# Mutating a nanobody against a Bacillus YhdB-like protein

Our target was a YhdB-like protein from Bacillus: MIDNIEEKKNAFFAFLVEKVLFECYLRETTCLEEKAVYEKFIALYDKELQRLNYELAIASLKEERVNL

Our starting nanobody, numbered sequentially along its chain, was: EVQLVESGGGLVQPGGSLRLSCAASGFTLRRYLMSWVRQAPGKGLEWIGRILARLFIDYNPSLKSLVTISRDNSKNTLYLQMNSLRAEDTATYYCARDKLSNVWSPNPLDGIDYWGQGTTVTVSS

Predicted complex (target, then binder):
């Protein structure tokens, strides 16, 4: 059986790392145009992280039902 | 100092594939909007595409089926993969650094502040 949960966890962490990097860049910049870009992408990353978290929860419930 | 050095150009047959590299130094590549641009002999500049993040890679619609932009942040290097090459793809290919706010601009060439020296691709039988 292929471990889709582990692949989803890896994707989650990759997006989280990029979000954290954009958060750091947001704190460093004094340019309002750059701030707007970083804020937009942080929001997009939050949306993707929420989606992956939901998919991981669903996958966990399915695996639990199969094993017990 | 900021430097962009393209490589991987050369002679290739029609239908062939080629991957170009752009080594960046003097700045962290993942912090900037990066573009690939080409110029055929005697022609103007043609924007190919740009990359900022996993969630933002944007292509010229006329070239989208032929090219893929990627990067390796650990090597501070940008890549352009080109497939199914044709004679009209003969050009000098440049990587370029763009200001971040240009991510929303309909004219992707307006904010470029640094250009590489270019690498030449010749598609000929």
């Amino acid at each position: 059986m292929i471990d889709n949960i582990e692949e989803k966890k890896n994707a989650f962490f990759a997006f989280l790392v990029e979000k954290v990097l954009f958060e750091c860049y947001l704190r460093e910049t004094t340019c309002l145009e750059e701030k707007a870009v970083y804020e937009k992408f942080i929001a997009l990353y939050d949306k993707e992280l929420q989606r992956l978290n939901y998919e991981l929860a669903i996958a966990s419930l399915k695996e639990e039902r199969v094993n017990l | 100092e900021v430097q962009l050095v393209e490589s991987g150009g050369g002679l290739v047959q029609p239908g062939g594939s080629l991957r170009l590299s752009c080594a960046a130094s003097g700045f962290t590549l993942r912090r900037y909007l990066m573009s690939w641009v080409r110029q055929a002999p005697g022609k103007g500049l043609e924007w190919i595409g740009r990359i900022l993040a996993r969630l933002f890679i944007d292509y010229n619609p006329s070239l989208k089926s032929l090219v893929t932009i990627s990067r390796d942040n650990s090597k501070n290097t940008l890549y352009l993969q080109m497939n199914s090459l044709r004679a009209e793809d003969t050009a000098t290919y440049y990587c370029a650094r763009d200001k971040l706010s240009n991510v929303w601009s309909p004219n992707p060439l307006d904010g470029i502040d640094y250009w590489g020296q270019g690498t030449t691709v010749t598609v000929s039988s």

All structures and binding effects here were computed, and none was tested at the bench.

## Arg31 to Trp

We began with binder Arg31 to Trp, and the verdict was a predicted loss. In CDR1, the arginine had rested against target Tyr25 and formed a salt bridge with target Glu28. Tryptophan offered no charge for that pairing, which may explain why the variant could not be placed reliably.

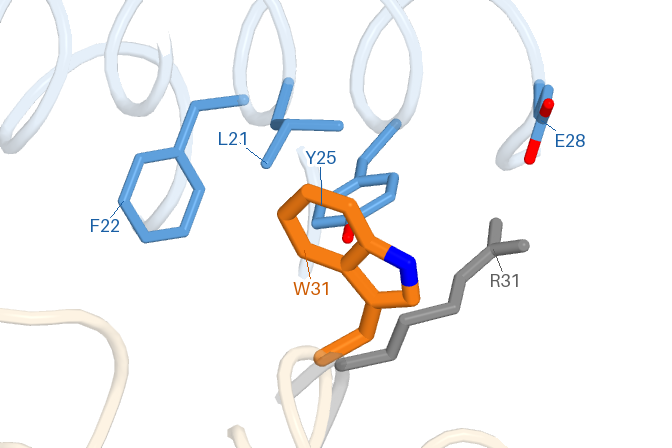
Arg31 to Trp is overlaid on the earlier pose, with the old side chain gray, the new one orange, and target Leu21, Phe22, Tyr25 and Glu28 blue. The close-ups each come from a single predicted structure, whose polar contacts are dashed; only those that persist from model to model count as bonds in the text.

## Arg30 to Met

The Arg30 to Met variant, built from the starting design, was the stronger predicted binder and became the incumbent. This CDR1 position traded a hydrogen bond to target Tyr25 for packing against target Glu18, Leu21, Phe22 and Tyr25. A flexible, nonpolar side chain apparently suited that largely hydrophobic stretch of helix.

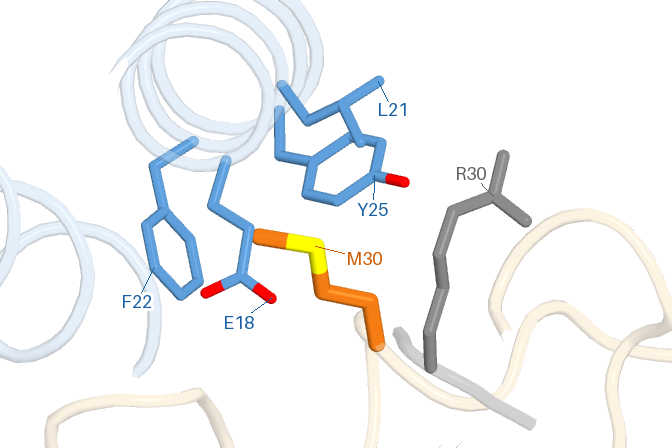
Arg30 to Met appears with target Glu18, Leu21, Phe22 and Tyr25.

## Phe56 to Leu and Leu100 to Val

Engineered into the incumbent, Phe56 to Leu and Leu100 to Val tightened predicted binding, and both were carried forward. In CDR2, Leu56 reached target Phe22 and Leu44 as well as Phe41. In CDR3, Val100 kept target Glu34 and Tyr38 and exchanged Val37 for Phe41.

Binder Val103 made the same exchange, while binder Ser101 lost its hydrogen bond to target Glu33. Closer packing around target Phe41 plausibly outweighed that loss, though neither mutation could be credited alone.

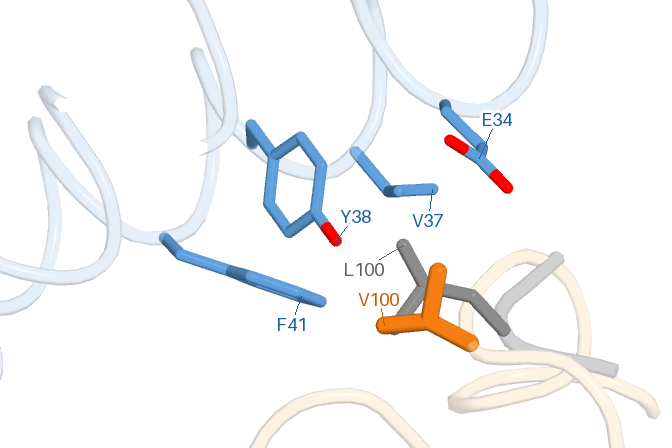
Leu100 to Val appears with target Glu34, Val37, Tyr38 and Phe41.

## Leu56 to Tyr and Val100 to Leu

For Leu56 to Tyr with Val100 to Leu, the verdict was a large predicted loss. The nanobody shifted, neither new residue held a lasting contact, and binder Leu52 left target Phe22. Since leucine had occupied position 100 before, suspicion fell on the bulky, more polar tyrosine, without proof.

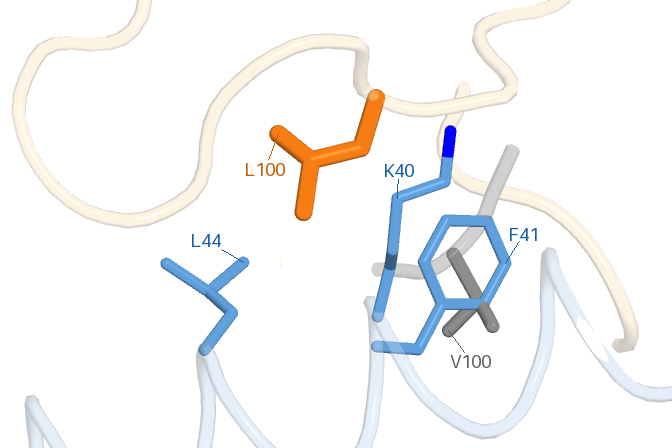
Val100 to Leu appears with target Lys40, Phe41 and Leu44, the old binder overlaid on the new pose.

## Leu56 to Pro and Val103 to Tyr

Built from the incumbent, the variant with Leu56 to Pro and Val103 to Tyr was predicted to be much weaker. Both original residues had touched target Phe41, and now no dependable binding arrangement emerged. Proline might have distorted CDR2, or tyrosine might have crowded CDR3.

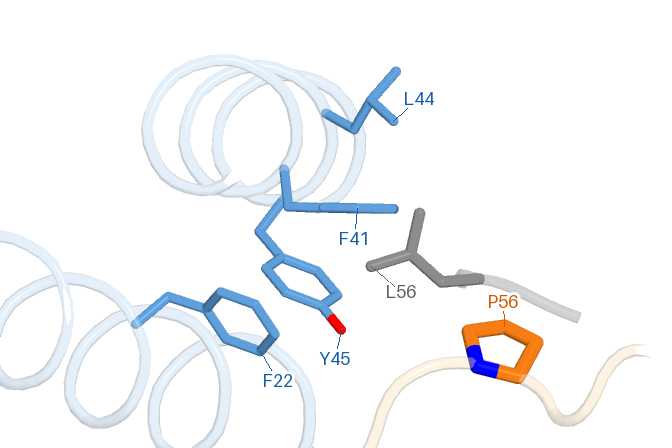
Leu56 to Pro appears with target Phe22, Phe41, Leu44 and Tyr45.

## Val103 to Tyr

Introduced alone, Val103 to Tyr roughly preserved predicted binding, and the incumbent stayed. Tyrosine lay against target Phe41, as valine had. So there was apparently room for a ring here, which pointed to proline as the trouble in the previous pair.

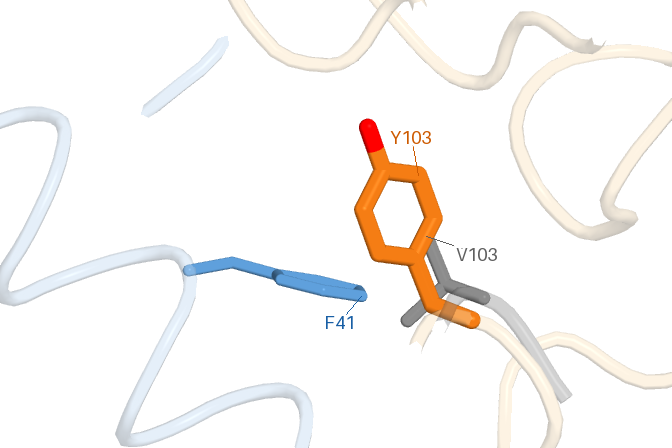
Val103 to Tyr appears with target Phe41.

## Met30 to Tyr and Arg54 to Met

Next came Met30 to Tyr with Arg54 to Met, a large predicted loss. Of methionine's partners, Tyr30 retained only target Tyr25. In CDR2, Met54 kept arginine's packing and its backbone hydrogen bonds to target Glu18 and Tyr45, but lacked the salt bridge to Glu18. Either deficit could have mattered.

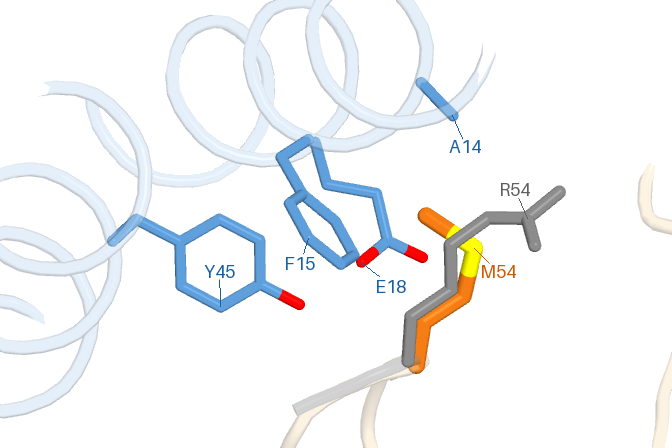
Arg54 to Met appears with target Ala14, Phe15, Glu18 and Tyr45.

## Arg54 to Tyr and Leu55 to Glu

The variant combining Arg54 to Tyr and Leu55 to Glu was a far weaker predicted binder, with no trustworthy placement. Binder Leu55 had nestled among target Phe15, Leu44, Tyr45 and Glu48. A negative charge probably fitted poorly beside hydrophobic groups and another acid, and the tyrosine could not replace arginine's salt bridge.

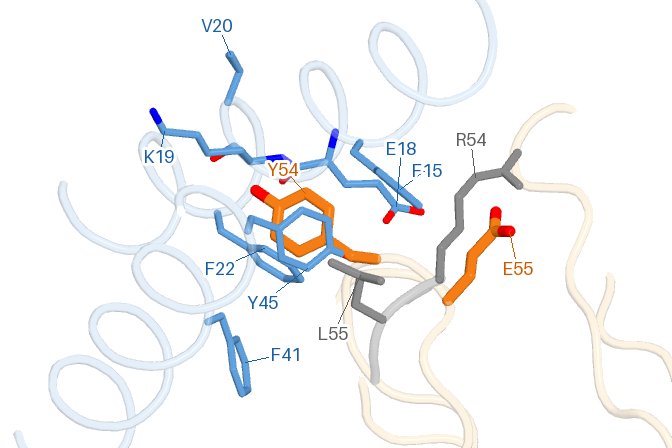
Arg54 to Tyr and Leu55 to Glu are overlaid on the earlier pose, with target Phe15, Glu18, Phe22, Phe41 and Tyr45 among the residues drawn.

## Leu52 to Val

Placed in the incumbent, Leu52 to Val sharply loosened predicted binding. This CDR2 leucine had spanned target Phe22 and Phe41, and with valine the nanobody's position became uncertain. In this background, the shorter side chain perhaps left the aromatic patch poorly covered.

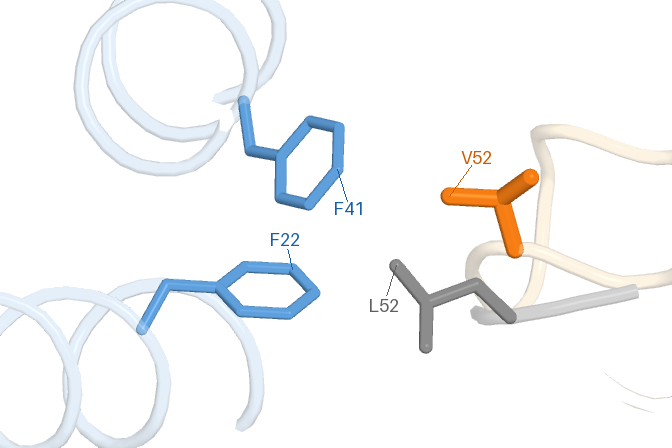
Leu52 to Val is overlaid on the earlier pose beside target Phe22 and Phe41.

## Arg31 to Val

The verdict on Arg31 to Val was a large predicted loss, and no convincing complex formed. A large aromatic and a small aliphatic residue had now both fallen short here, suggesting that arginine's reach and charge toward target Glu28 mattered.

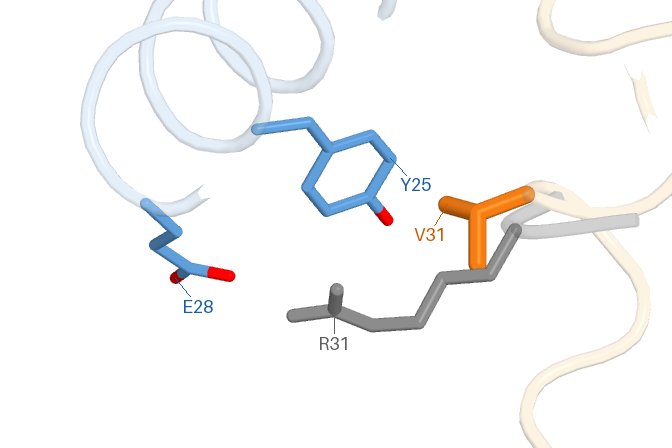
Arg31 to Val is overlaid on the earlier pose beside target Tyr25 and Glu28.

## Met30 to His and Ser101 to Phe

Built with Met30 to His and Ser101 to Phe, this variant was predicted to bind far more weakly, and its pose was unresolved. Polar histidine may have matched target Leu21 and Phe22 poorly, or phenylalanine may have crowded target Glu33, where serine had sat. The pair left those explanations tangled.

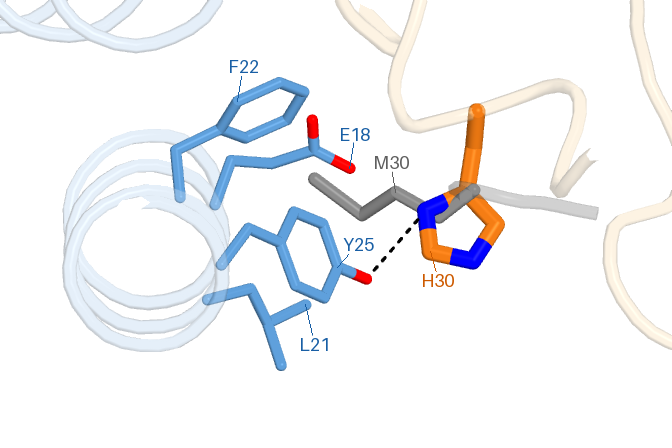
Met30 to His appears with target Glu18, Leu21, Phe22 and Tyr25.

## Ala53 to Thr

Engineered into CDR2, Ala53 to Thr loosened predicted binding. Alanine had touched only target Phe22, and threonine added Phe41 and Tyr45. But binder Leu52 lost target Phe22, while binder Arg54 lost target Ala14 and its backbone hydrogen bond to Glu18. The extra bulk seemed to gain contacts at its neighbors' expense.

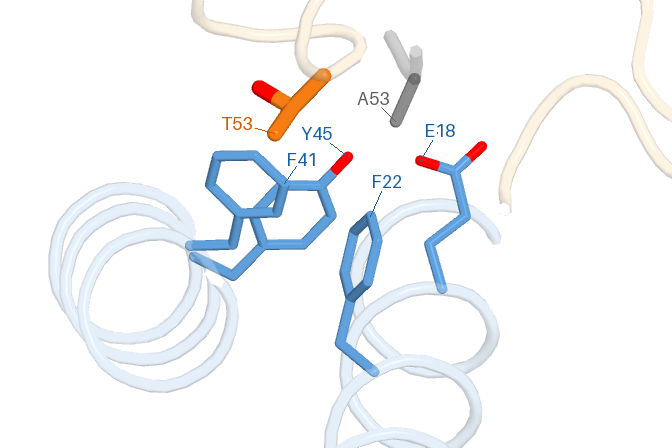
Ala53 to Thr appears with target Glu18, Phe22, Phe41 and Tyr45.

## Ala53 to Thr and Ser101 to Ala

For Ala53 to Thr with Ser101 to Ala, the verdict was a predicted loss. Thr53 reached the same aromatics, and Ala101 only grazed target Glu33 and Val37. Although binder Asn73 gained a hydrogen bond to target Glu18, binder Leu52, Arg54 and Leu55 all gave up contacts, again suggesting a crowded CDR2.

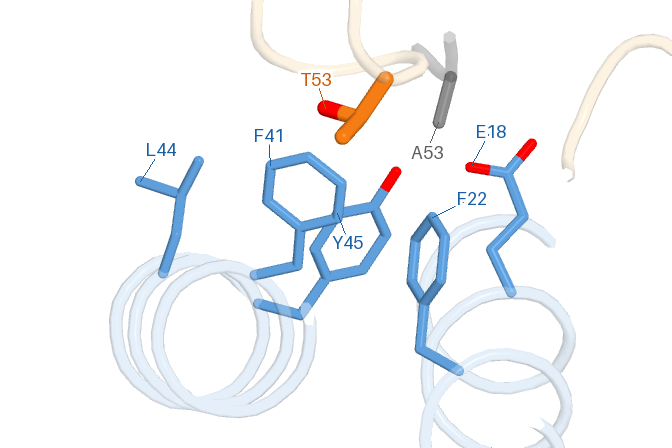
Ala53 to Thr appears with target Glu18, Phe22, Phe41, Leu44 and Tyr45.

## Met30 to Ser and Val100 to Leu

The variant carrying Met30 to Ser and Val100 to Leu was predicted to be much weaker than the incumbent, and it found no settled orientation. Serine was probably too short and polar to replace methionine, while leucine may have disturbed the fit at target Phe41. Their shares remained unknown.

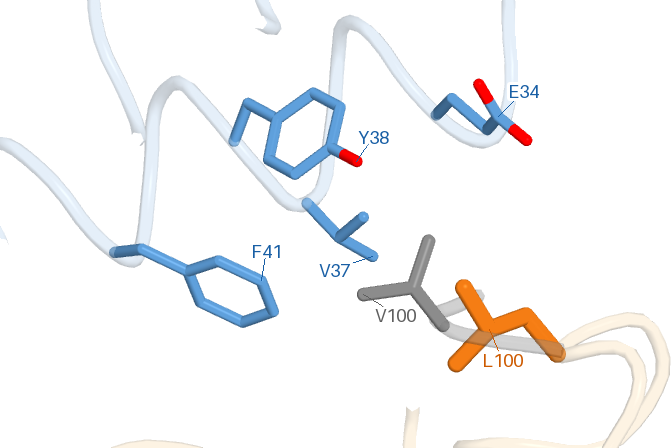
Val100 to Leu is overlaid on the earlier pose beside target Glu34, Val37, Tyr38 and Phe41.

## Leu52 to Val and Trp104 to Phe

Introduced together, Leu52 to Val and Trp104 to Phe tightened predicted binding and gave us a new incumbent. Val52 kept target Phe22 and Phe41, and Phe104 in CDR3 kept target Val37, Lys40 and Phe41. Meanwhile, binder Leu56 gained target Tyr45, and binder Val103 regained target Val37.

Remember that Val52 alone had fared very badly, so Phe104 made the difference in its presence. Perhaps the smaller ring let both loops settle closer, although Phe104 was never tried by itself.

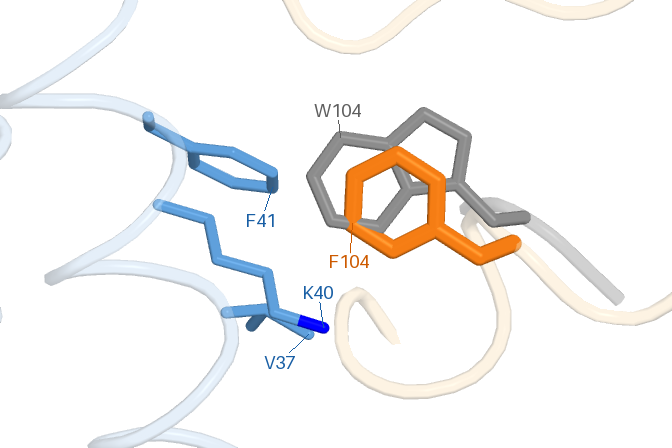
Trp104 to Phe appears with target Val37, Lys40 and Phe41.

## Lys99 to Arg

For Lys99 to Arg, the predicted verdict was neutral, and lysine stayed. Neither residue at this CDR3 position engaged the target consistently, so exchanging one positive charge for another presumably changed little.

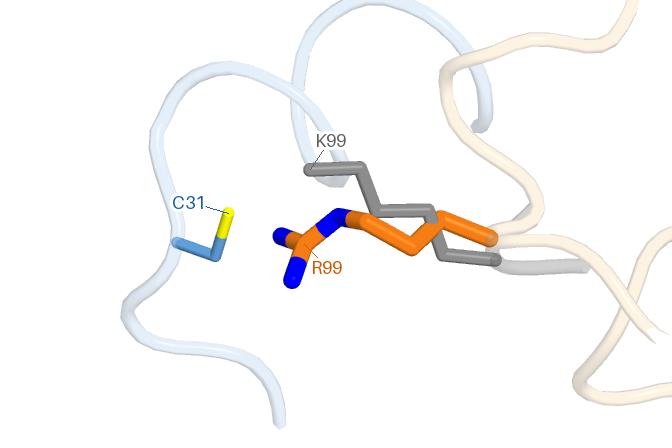
Lys99 to Arg appears with target Cys31.

## Arg54 to Leu and Val100 to Ile

Built from the incumbent, the variant with Arg54 to Leu and Val100 to Ile was the weaker predicted binder. Ile100 kept valine's partners, but Leu54 lost target Ala14 and the salt bridge to target Glu18, and binder Leu56 left target Tyr45. The missing charge was a plausible cause, though not an isolated one.

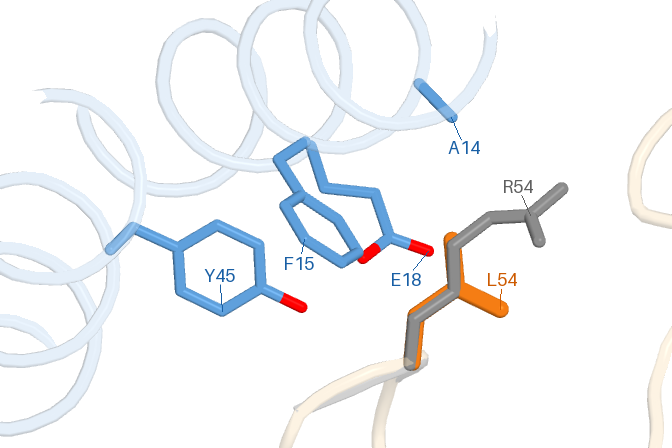
Arg54 to Leu appears with target Ala14, Phe15, Glu18 and Tyr45.

## Ala53 to Asp

Engineered into the incumbent, Ala53 to Asp greatly loosened predicted binding and left no credible pose. Aspartate would have brought extra bulk and a negative charge against target Phe22, near target Glu18. Like threonine, it suggested that this spot had little room to spare.

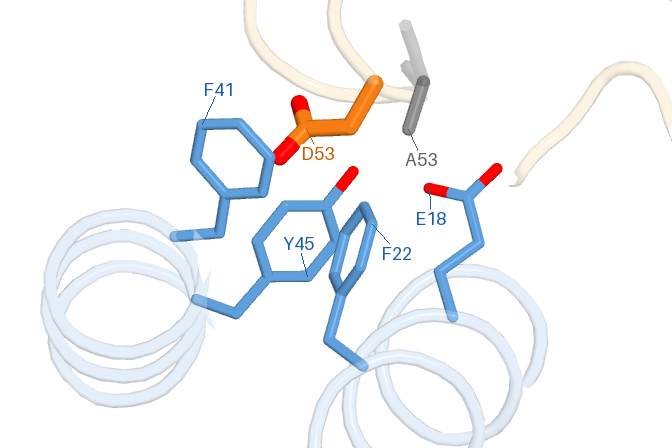
Ala53 to Asp is overlaid on the earlier pose beside target Glu18, Phe22, Phe41 and Tyr45.

## Ser101 to Ala and Asp113 to Glu

Ser101 to Ala with Asp113 to Glu drew a neutral prediction, and neither was kept. Ala101 still touched target Glu33, suggesting that serine's hydroxyl was dispensable. Further along CDR3, position 113 made no persistent target contact with either acid.

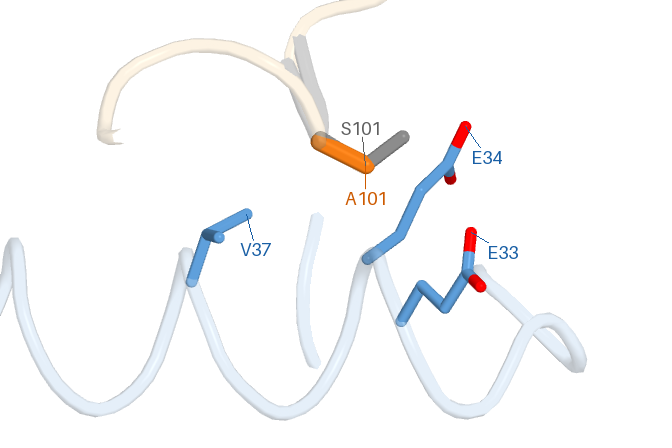
Ser101 to Ala appears with target Glu33, Glu34 and Val37.

## The final design and what the predictions favored

The best design carried Arg30 to Met, Leu52 to Val, Phe56 to Leu, Leu100 to Val and Trp104 to Phe. It was predicted to bind far better than the start, with moderate confidence in its modeled interface.

Its sequence was: EVQLVESGGGLVQPGGSLRLSCAASGFTLMRYLMSWVRQAPGKGLEWIGRIVARLLIDYNPSLKSLVTISRDNSKNTLYLQMNSLRAEDTATYYCARDKVSNVFSPNPLDGIDYWGQGTTVTVSS

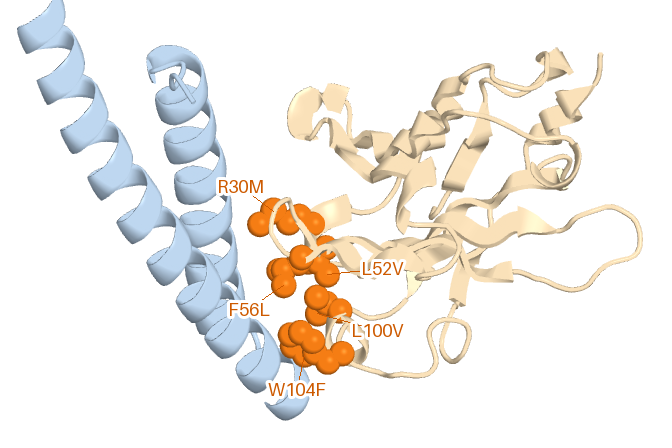
The whole final complex shows the target in pale blue, the binder in pale orange and the mutated side chains as orange spheres.

So what did this target want? The predictions favored closely fitted nonpolar side chains over its helices, especially around target Phe22 and Phe41. On the binder, that meant flexible Met30, tiny Ala53, leucines at 55 and 56, compact Val100, and Val52 when accompanied by Phe104. They also favored binder Arg31 and Arg54, whose charges paired with target Glu28 and Glu18. Binder positions 99, 101 and 113 accepted conservative mutations, and 103 accepted tyrosine.

The predictions argued against removing either arginine, enlarging position 53 or shortening position 52 alone. With less certainty, because the mutations came in pairs, they also discouraged polar residues at 30, an acid at 55, and proline or tyrosine at 56. Above all, they favored side chains that left their neighbors room to reach the target.